# Side-chain substitutions in a minibinder against UPF0175

The target was a bacterial UPF0175 protein, possibly a single domain of it. Its binding site was mostly helical, with exposed hydrophobic side chains bordered by charged residues and a short loop.

Target sequence: MMMQTYEVKIQIPQEVIINLHKSAKDVVEDIKQQAAIRYYKKRVLSLGKASELAGMNRLEFIDYLRFNDEVIFDCTEEELVEIRNDSLMLEKILE

The starting design was a 72-residue minibinder that met this site with two helices.

Starting sequence: SFRELLELEAIFADLRRRAREKWEASGGAEELRALYEQVKRHYSYVSEQAVRQARKRGLSPAELERERAKVQ

Backbone model:
């Protein structure tokens, strides 16, 4: 499935960039990752959609939430489908 | 559903065992170690979710084990 993306531009004060000690690219990734956590916590985005915004697969995002001591909500029915698909893929690998 | 979560827990428990066996049979191949670790993470997550749902349902540990046995 082809995913549509939108480009947005943001202005970040120079002093903020300097204090972060990161490249502009890394700052952008940090912002997306923090937004993903926030939108997940506010229940605006599902686990799958938040992981997509963060640039991670679902397990990576779960690890990221754990690393940051963030809440992980109950599995949704959509997530259960994704988990079952993971099990089918692993079953094939382990044949 | 809670039953589906328990079914997946049992599936990943079996996959975890099989991944460990393959890794051990390989003499510790790094690719199989990484696979085993990945499967363990899947199992851990699903199991945590199952325990959380059992707690919300007010199940005692014994009641949870009975529910687990039904999907085996």
């Amino acid at each position: 499935m082809m995913m549509q993306t939108y480009e947005v531009k943001i202005q970040i004060p120079q002093e903020v960039i300097i204090n972060l000690h990161k490249s502009a690219k890394d700052v952008v990734e940090d912002i997306k990752q923090q937004a993903a956590i926030r939108y997940y916590k506010k229940r605006v985005l599902s686990l799958g959609k938040a992981s997509e915004l963060a640039g991670m697969n679902r397990l990576e995002f779960i690890d990221y939430l754990r690393f940051n001591d963030e809440v992980i909500f109950d599995c949704t029915e959509e997530e259960l489908v994704e988990i079952r698909n993971d099990s089918l893929m692993l079953e094939k690998i382990l044949e | 559903s809670f039953r589906e979560l328990l079914e997946l827990e049992a599936i990943f428990a079996d996959l975890r065992r099989r991944a460990r066996e393959k890794w051990e049979a390989s003499g510790g191949a790094e690719e199989l170690r990484a696979l085993y670790e990945q499967v363990k993470r899947h199992y851990s997550y699903v199991s945590e979710q199952a325990v959380r749902q059992a707690r919300k349902r007010g199940l005692s540990p014994a009641e949870l084990e009975r529910e687990r046995a039904k999907v085996q």

All structures and binding effects are model predictions, and experiments might show something different. Each variant was made from the running best, initially the starting design, and compared with it. Substitutions always refer to the binder.

## 1. L8→F and K22→Y

In helix 1, L8 packed against target I83 and R84, and K22 hydrogen-bonded to the backbone of target E95. The substitutions were predicted to destabilize the complex greatly. No reliable binding pose emerged. A rigid ring may have fitted poorly where leucine sat, although either substitution could have been responsible.

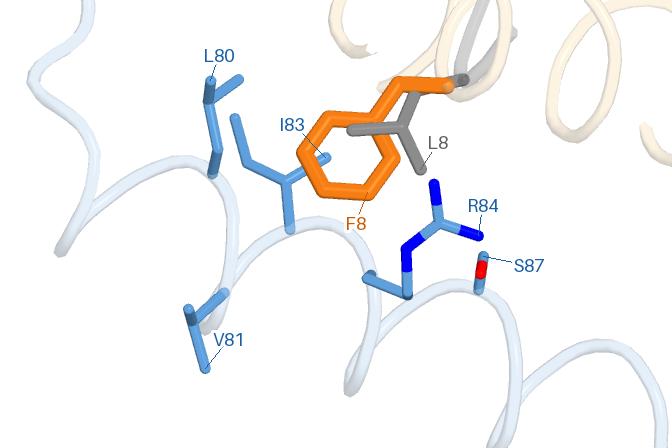
L8→F overlaid on the earlier pose near target I83 and R84, with the old side chain gray, the new one orange and target residues blue. Here and below, any dashes link polar atoms that lie close in one sampled model; the text counts only contacts that most of the models share.

## 2. L8→D and L15→V

L8 lay against target I83 and R84, while L15, two turns along, touched target S87, L90, E91 and L94. Strong destabilization was predicted, and the binder could not be placed with confidence. A carboxylate beside isoleucine and a shorter side chain at position 15 probably both weakened hydrophobic packing.

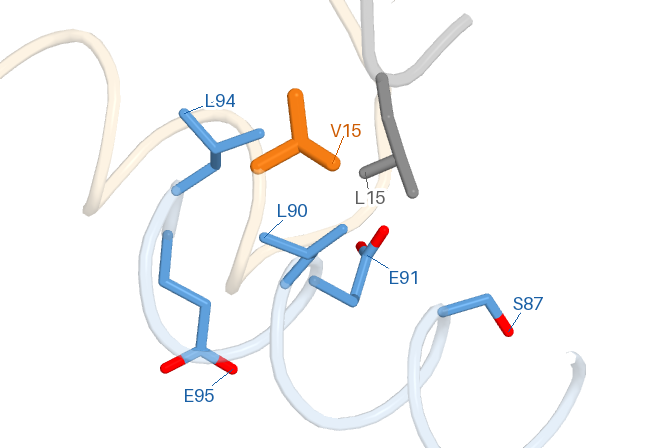
L15→V overlaid on the earlier pose near target S87, L90, E91 and L94.

## 3. F12→I and L15→F

F12 covered target I83, D86, S87 and L90, next to the patch held by L15. This pair was predicted to destabilize the complex severely. I12 only grazed target I83 and S87, and neither new residue packed against target L90. Moving the aromatic ring one turn along apparently spoiled the fit.

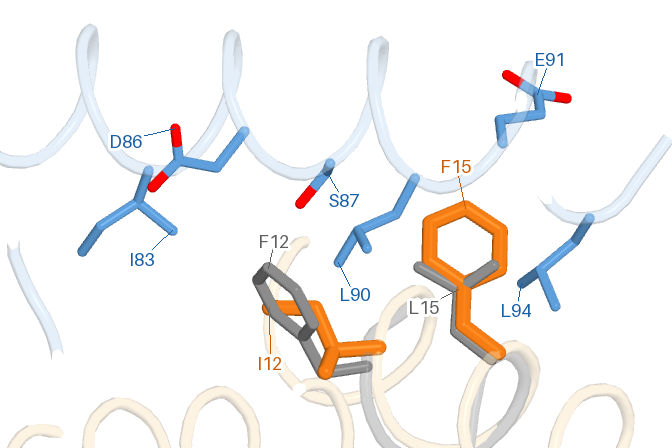
F12→I and L15→F beside target I83, S87, L90 and L94.

## 4. R18→H and Y45→W

R18 formed a salt bridge with target E91. In helix 2, Y45 packed against target I62, E79 and I83 and hydrogen-bonded to E79. Predicted stability was essentially unchanged, and the variant was not kept. H18 traded the salt bridge for contact with target L94, while W45 settled against target L47, I62 and I72. New hydrophobic contacts may have offset the lost polar ones.

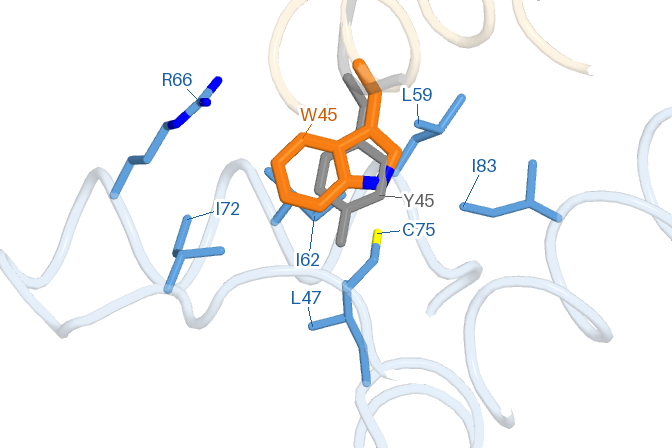
Y45→W among target L47, I62 and I72.

## 5. F12→W and H42→V

F12 and the helix 2 residue H42 both touched target D86 and L90, and H42 also reached target L59. The prediction was a much less stable complex. W12 kept the phenylalanine's partners, but V42 retained only target L59, and binder L35 lost target I93 and L94. Valine may have left a gap, or tryptophan may have displaced helix 2.

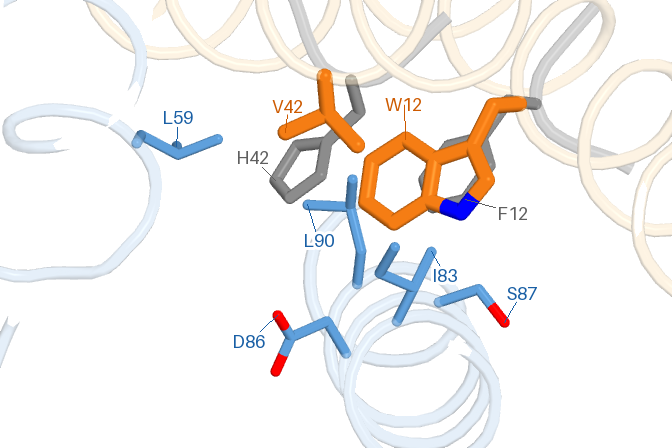
F12→W and H42→V near target L59, I83, D86 and L90.

## 6. R18→Y and R52→V

R18 paired with target E91. In helix 2, R52 hydrogen-bonded to the backbone of target I72 and formed a salt bridge with target D74. Replacing both was predicted to destabilize the complex. Y18 found no lasting partner, and V52 scarcely reached target D74. Removing two charge pairs and a backbone hydrogen bond without replacement was the likely cost.

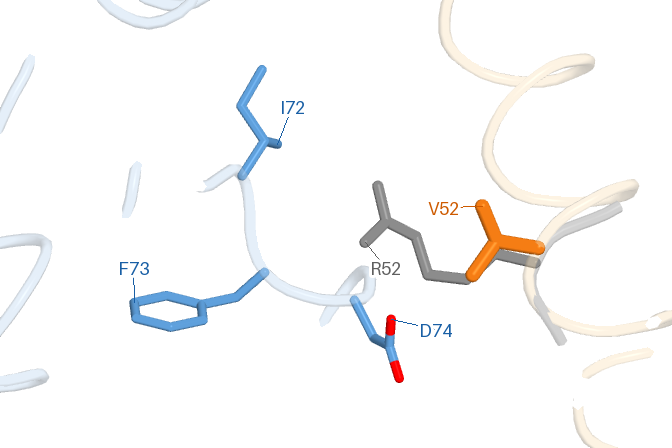
R52→V beside target I72, F73 and D74.

## 7. E4→Q and K22→R

Early in helix 1, E4 touched target L80 and paired with target R84, but lay near the like-charged target E77. K22 bonded to the backbone of target E95. The variant left predicted stability about level and was set aside. Q4 made only faint contacts, whereas R22 packed against target L94 and hydrogen-bonded to the backbone of target I93, L94 and E95. Gains at one end of the helix may have balanced losses at the other.

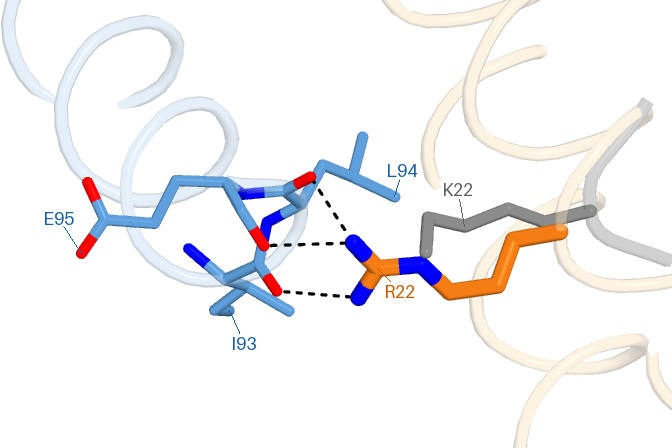
K22→R beside target I93, L94 and E95.

## 8. L5→F and L35→Y

L5 in helix 1 only brushed target L80, and L35 in helix 2 rested on target I93 and L94. The larger residues were predicted to destabilize the complex. F5 reached target C75 and L80, but Y35 kept only target I93, and binder L15 also lost target L94. The added bulk perhaps disturbed neighboring packing.

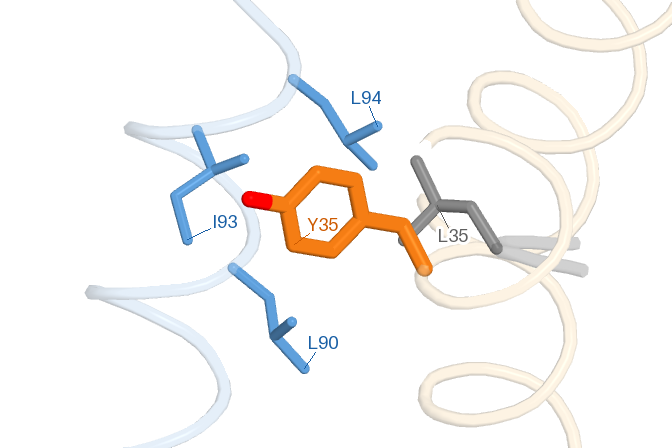
L35→Y near target L90, I93 and L94.

## 9. A19→V and E48→G

A19 in helix 1 touched target L94, and E48 in helix 2 formed a salt bridge with target R66. A loss of stability was predicted. V19 still met target L94, but G48 hardly contacted target R66. Glycine removes the charge and favors helices poorly, making it the more plausible cause.

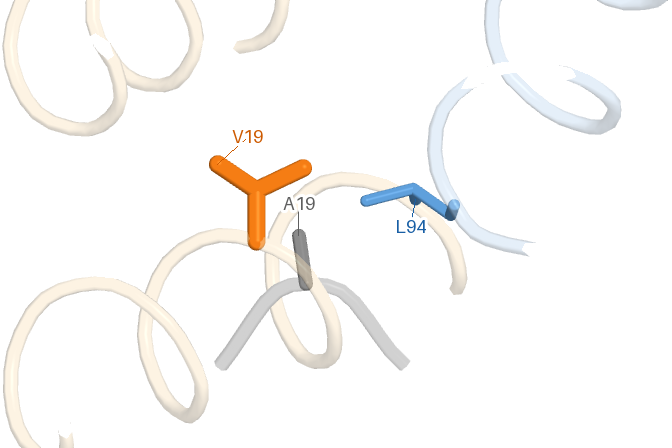
A19→V beside target L94.

## 10. E4→D and R41→K

E4 contacted target L80 and R84 near target E77, while R41 in helix 2 paired with target D63. These substitutions were predicted neither to stabilize nor to destabilize the complex appreciably, and were not retained. D4 lost target L80 and K41 gained target L59. Both salt bridges survived, suggesting that charge mattered more here than exact shape.

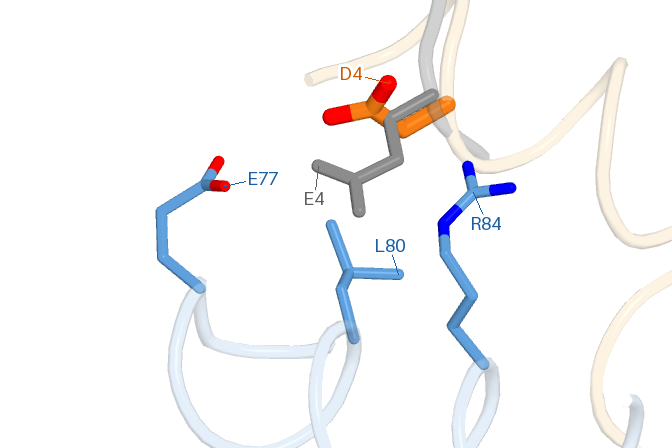
E4→D near target E77, L80 and R84.

## 11. L8→V and L15→D

L8 packed against target I83 and R84, and L15 against target S87, L90, E91 and L94. The complex was predicted to be far less stable, with no dependable pose. Aspartate probably suited position 15 badly, bringing a negative charge between target leucines and close to target E91.

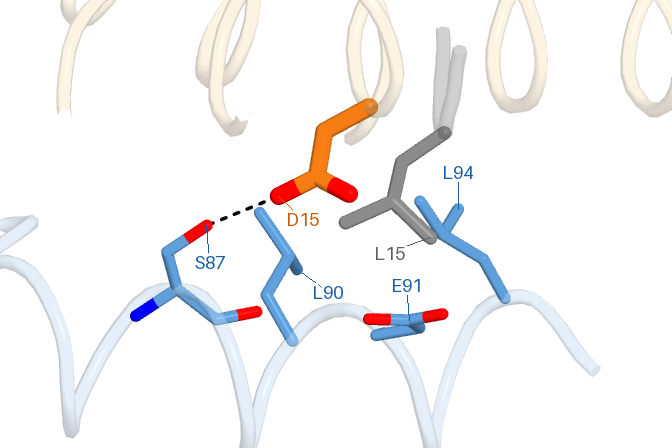
L15→D overlaid on the earlier pose near target L90, E91 and L94.

## 12. E7→R and L8→V

E7 in helix 1 formed a salt bridge with target R84, which its neighbor L8 touched along with target I83. This combination was predicted to destabilize the complex. R7, now matching the charge of target R84, made no stable contact, and V8 touched target L80 and R84 but missed I83. Both changes plausibly contributed. Because a pose survived with V8, D15 became the stronger suspect in variant 11.

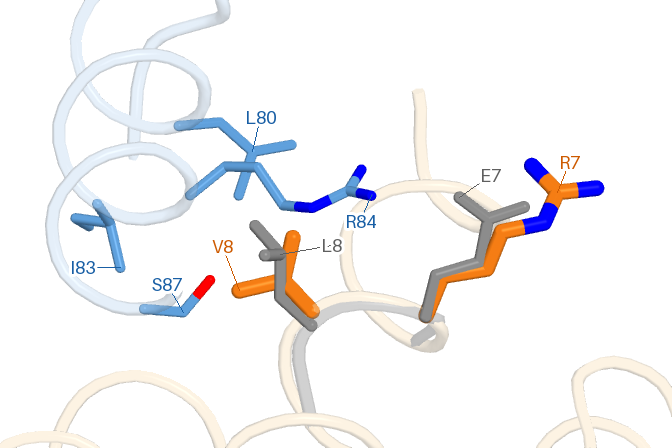
E7→R and L8→V near target L80, I83 and R84.

## 13. A19→I and Y45→F

A19 touched target L94, while Y45 lay against target I62, E79 and I83, hydrogen-bonding to E79. The pair was predicted to stabilize the complex and became the running best. I19 kept target L94, and F45 nestled among target L47, I62, I72, C75 and I83. Without a hydroxyl, the ring may have suited this nonpolar pocket better, although I19 could also have helped.

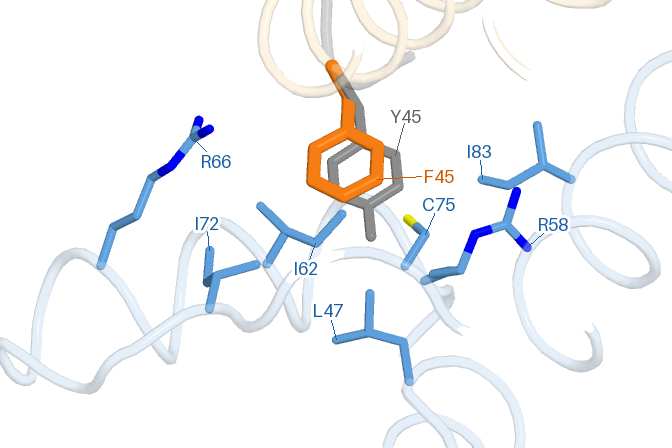
Y45→F among target L47, I62, I72, C75 and I83.

## 14. F45→Y and R52→Y

F45 occupied that pocket, and R52 held the backbone of target I72 and the charge of target D74. A large destabilization was predicted. Y45 lost target I72 but kept the other pocket contacts, while Y52 merely packed against target D74. Since the starting design had accommodated Y45, losing the arginine's polar bonds probably explained much of the decline.

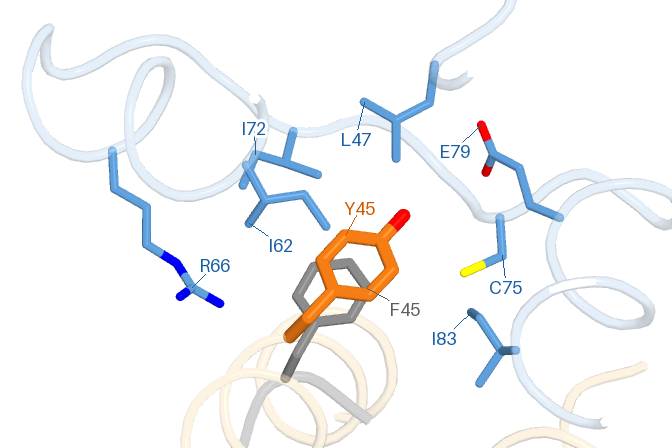
F45→Y among target L47, I62, I72, C75 and I83.

## 15. E4→D and R18→K

In the running best, E4 touched target L80 near E77, and R18 paired with target E91 and touched target L94. Predicted stability hardly moved, so the running best stood. D4 lost target L80 and K18 had no persistent contact, suggesting that these peripheral interactions contributed little.

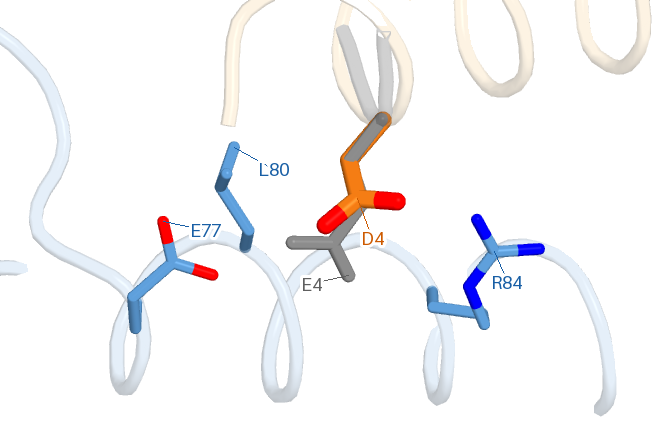
E4→D beside target E77, L80 and R84.

## 16. E7→T and F12→L

E7 paired with target R84, and F12 packed against target I83, S87 and L90. Together the substitutions were predicted to destabilize the complex sharply. The binder had no well-defined placement, possibly because it had given up both a salt bridge and a broad aromatic surface.

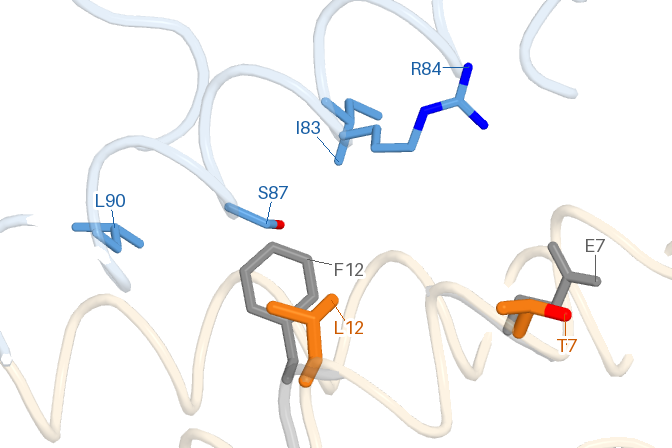
E7→T and F12→L near target I83, R84, S87 and L90.

## 17. F45→S and E48→L

F45 filled the pocket around target I62 and I72, and E48 paired with target R66. Predicted stability fell steeply, and no convincing pose remained. Serine was presumably too small and polar for the pocket, while leucine could not replace the salt bridge.

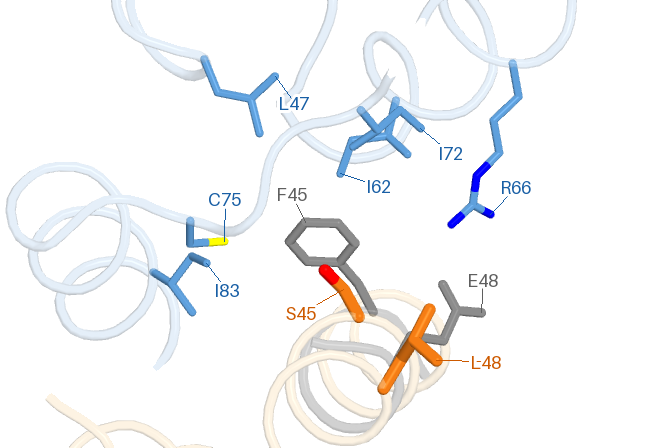
F45→S and E48→L near target L47, I62, R66 and I72.

## 18. S1→H and H42→Y

At the binder's N-terminus, S1 made a backbone hydrogen bond with target E77, while H42 touched target L59 and D86. These substitutions were predicted to stabilize the complex and were carried forward. H1 hydrogen-bonded to the backbone of target E77 and packed against target T76, E77 and L80. Y42 kept both partners, reached target L90 and hydrogen-bonded to target D86. Tyrosine's ring and hydroxyl seemed suited to this mixed surface, though either substitution could have supplied the gain.

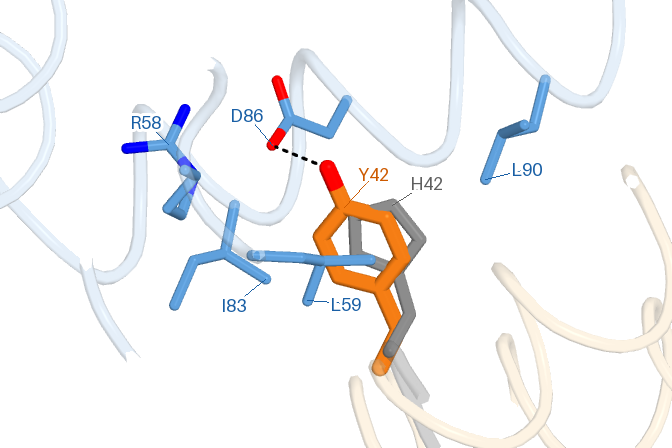
H42→Y beside target L59, D86 and L90.

## The resulting design

Variant 18 was the overall best, carrying S1→H, A19→I, H42→Y and Y45→F. Its interface was modelled with confidence, and its complex was predicted to be far more stable than the starting one.

Final sequence: HFRELLELEAIFADLRRRIREKWEASGGAEELRALYEQVKRYYSFVSEQAVRQARKRGLSPAELERERAKVQ

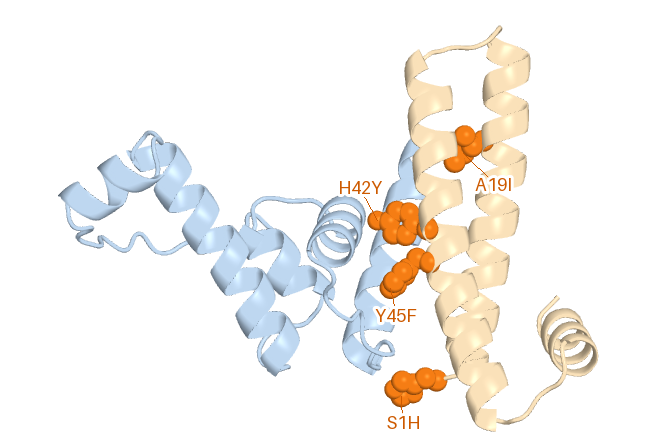
The final complex, with the target pale blue, the binder pale orange and side chains that differ from the start as orange spheres.

## What the predictions favored

Because substitutions came in pairs, preferences at single positions remained inferences. On helix 1, the predictions favored binder L8, F12 and L15 along the target helix bearing I83, S87 and L90. Every variant altering one of them was predicted to be less stable, whether the replacement was larger, smaller or charged. Isoleucine suited position 19 against target L94, and histidine suited position 1 near target L80.

On helix 2, they favored phenylalanine at position 45 in the pocket of target L47, I62, I72, C75 and I83, and tyrosine at position 42, spanning target L59 and L90 while bonding to D86. Around this core they favored complementary charges, with binder E7 facing target R84, E48 facing R66, R52 facing D74, and arginine or lysine at position 41 facing D63. Binder Q49, Q53 and K56 also held the target loop but were never varied, while positions 4 and 18 appeared tolerant.

The changes to avoid, by these predictions, were acidic residues at binder positions 8 and 15, small side chains at 42 and 45, and loss of the charges at 7, 48 and 52.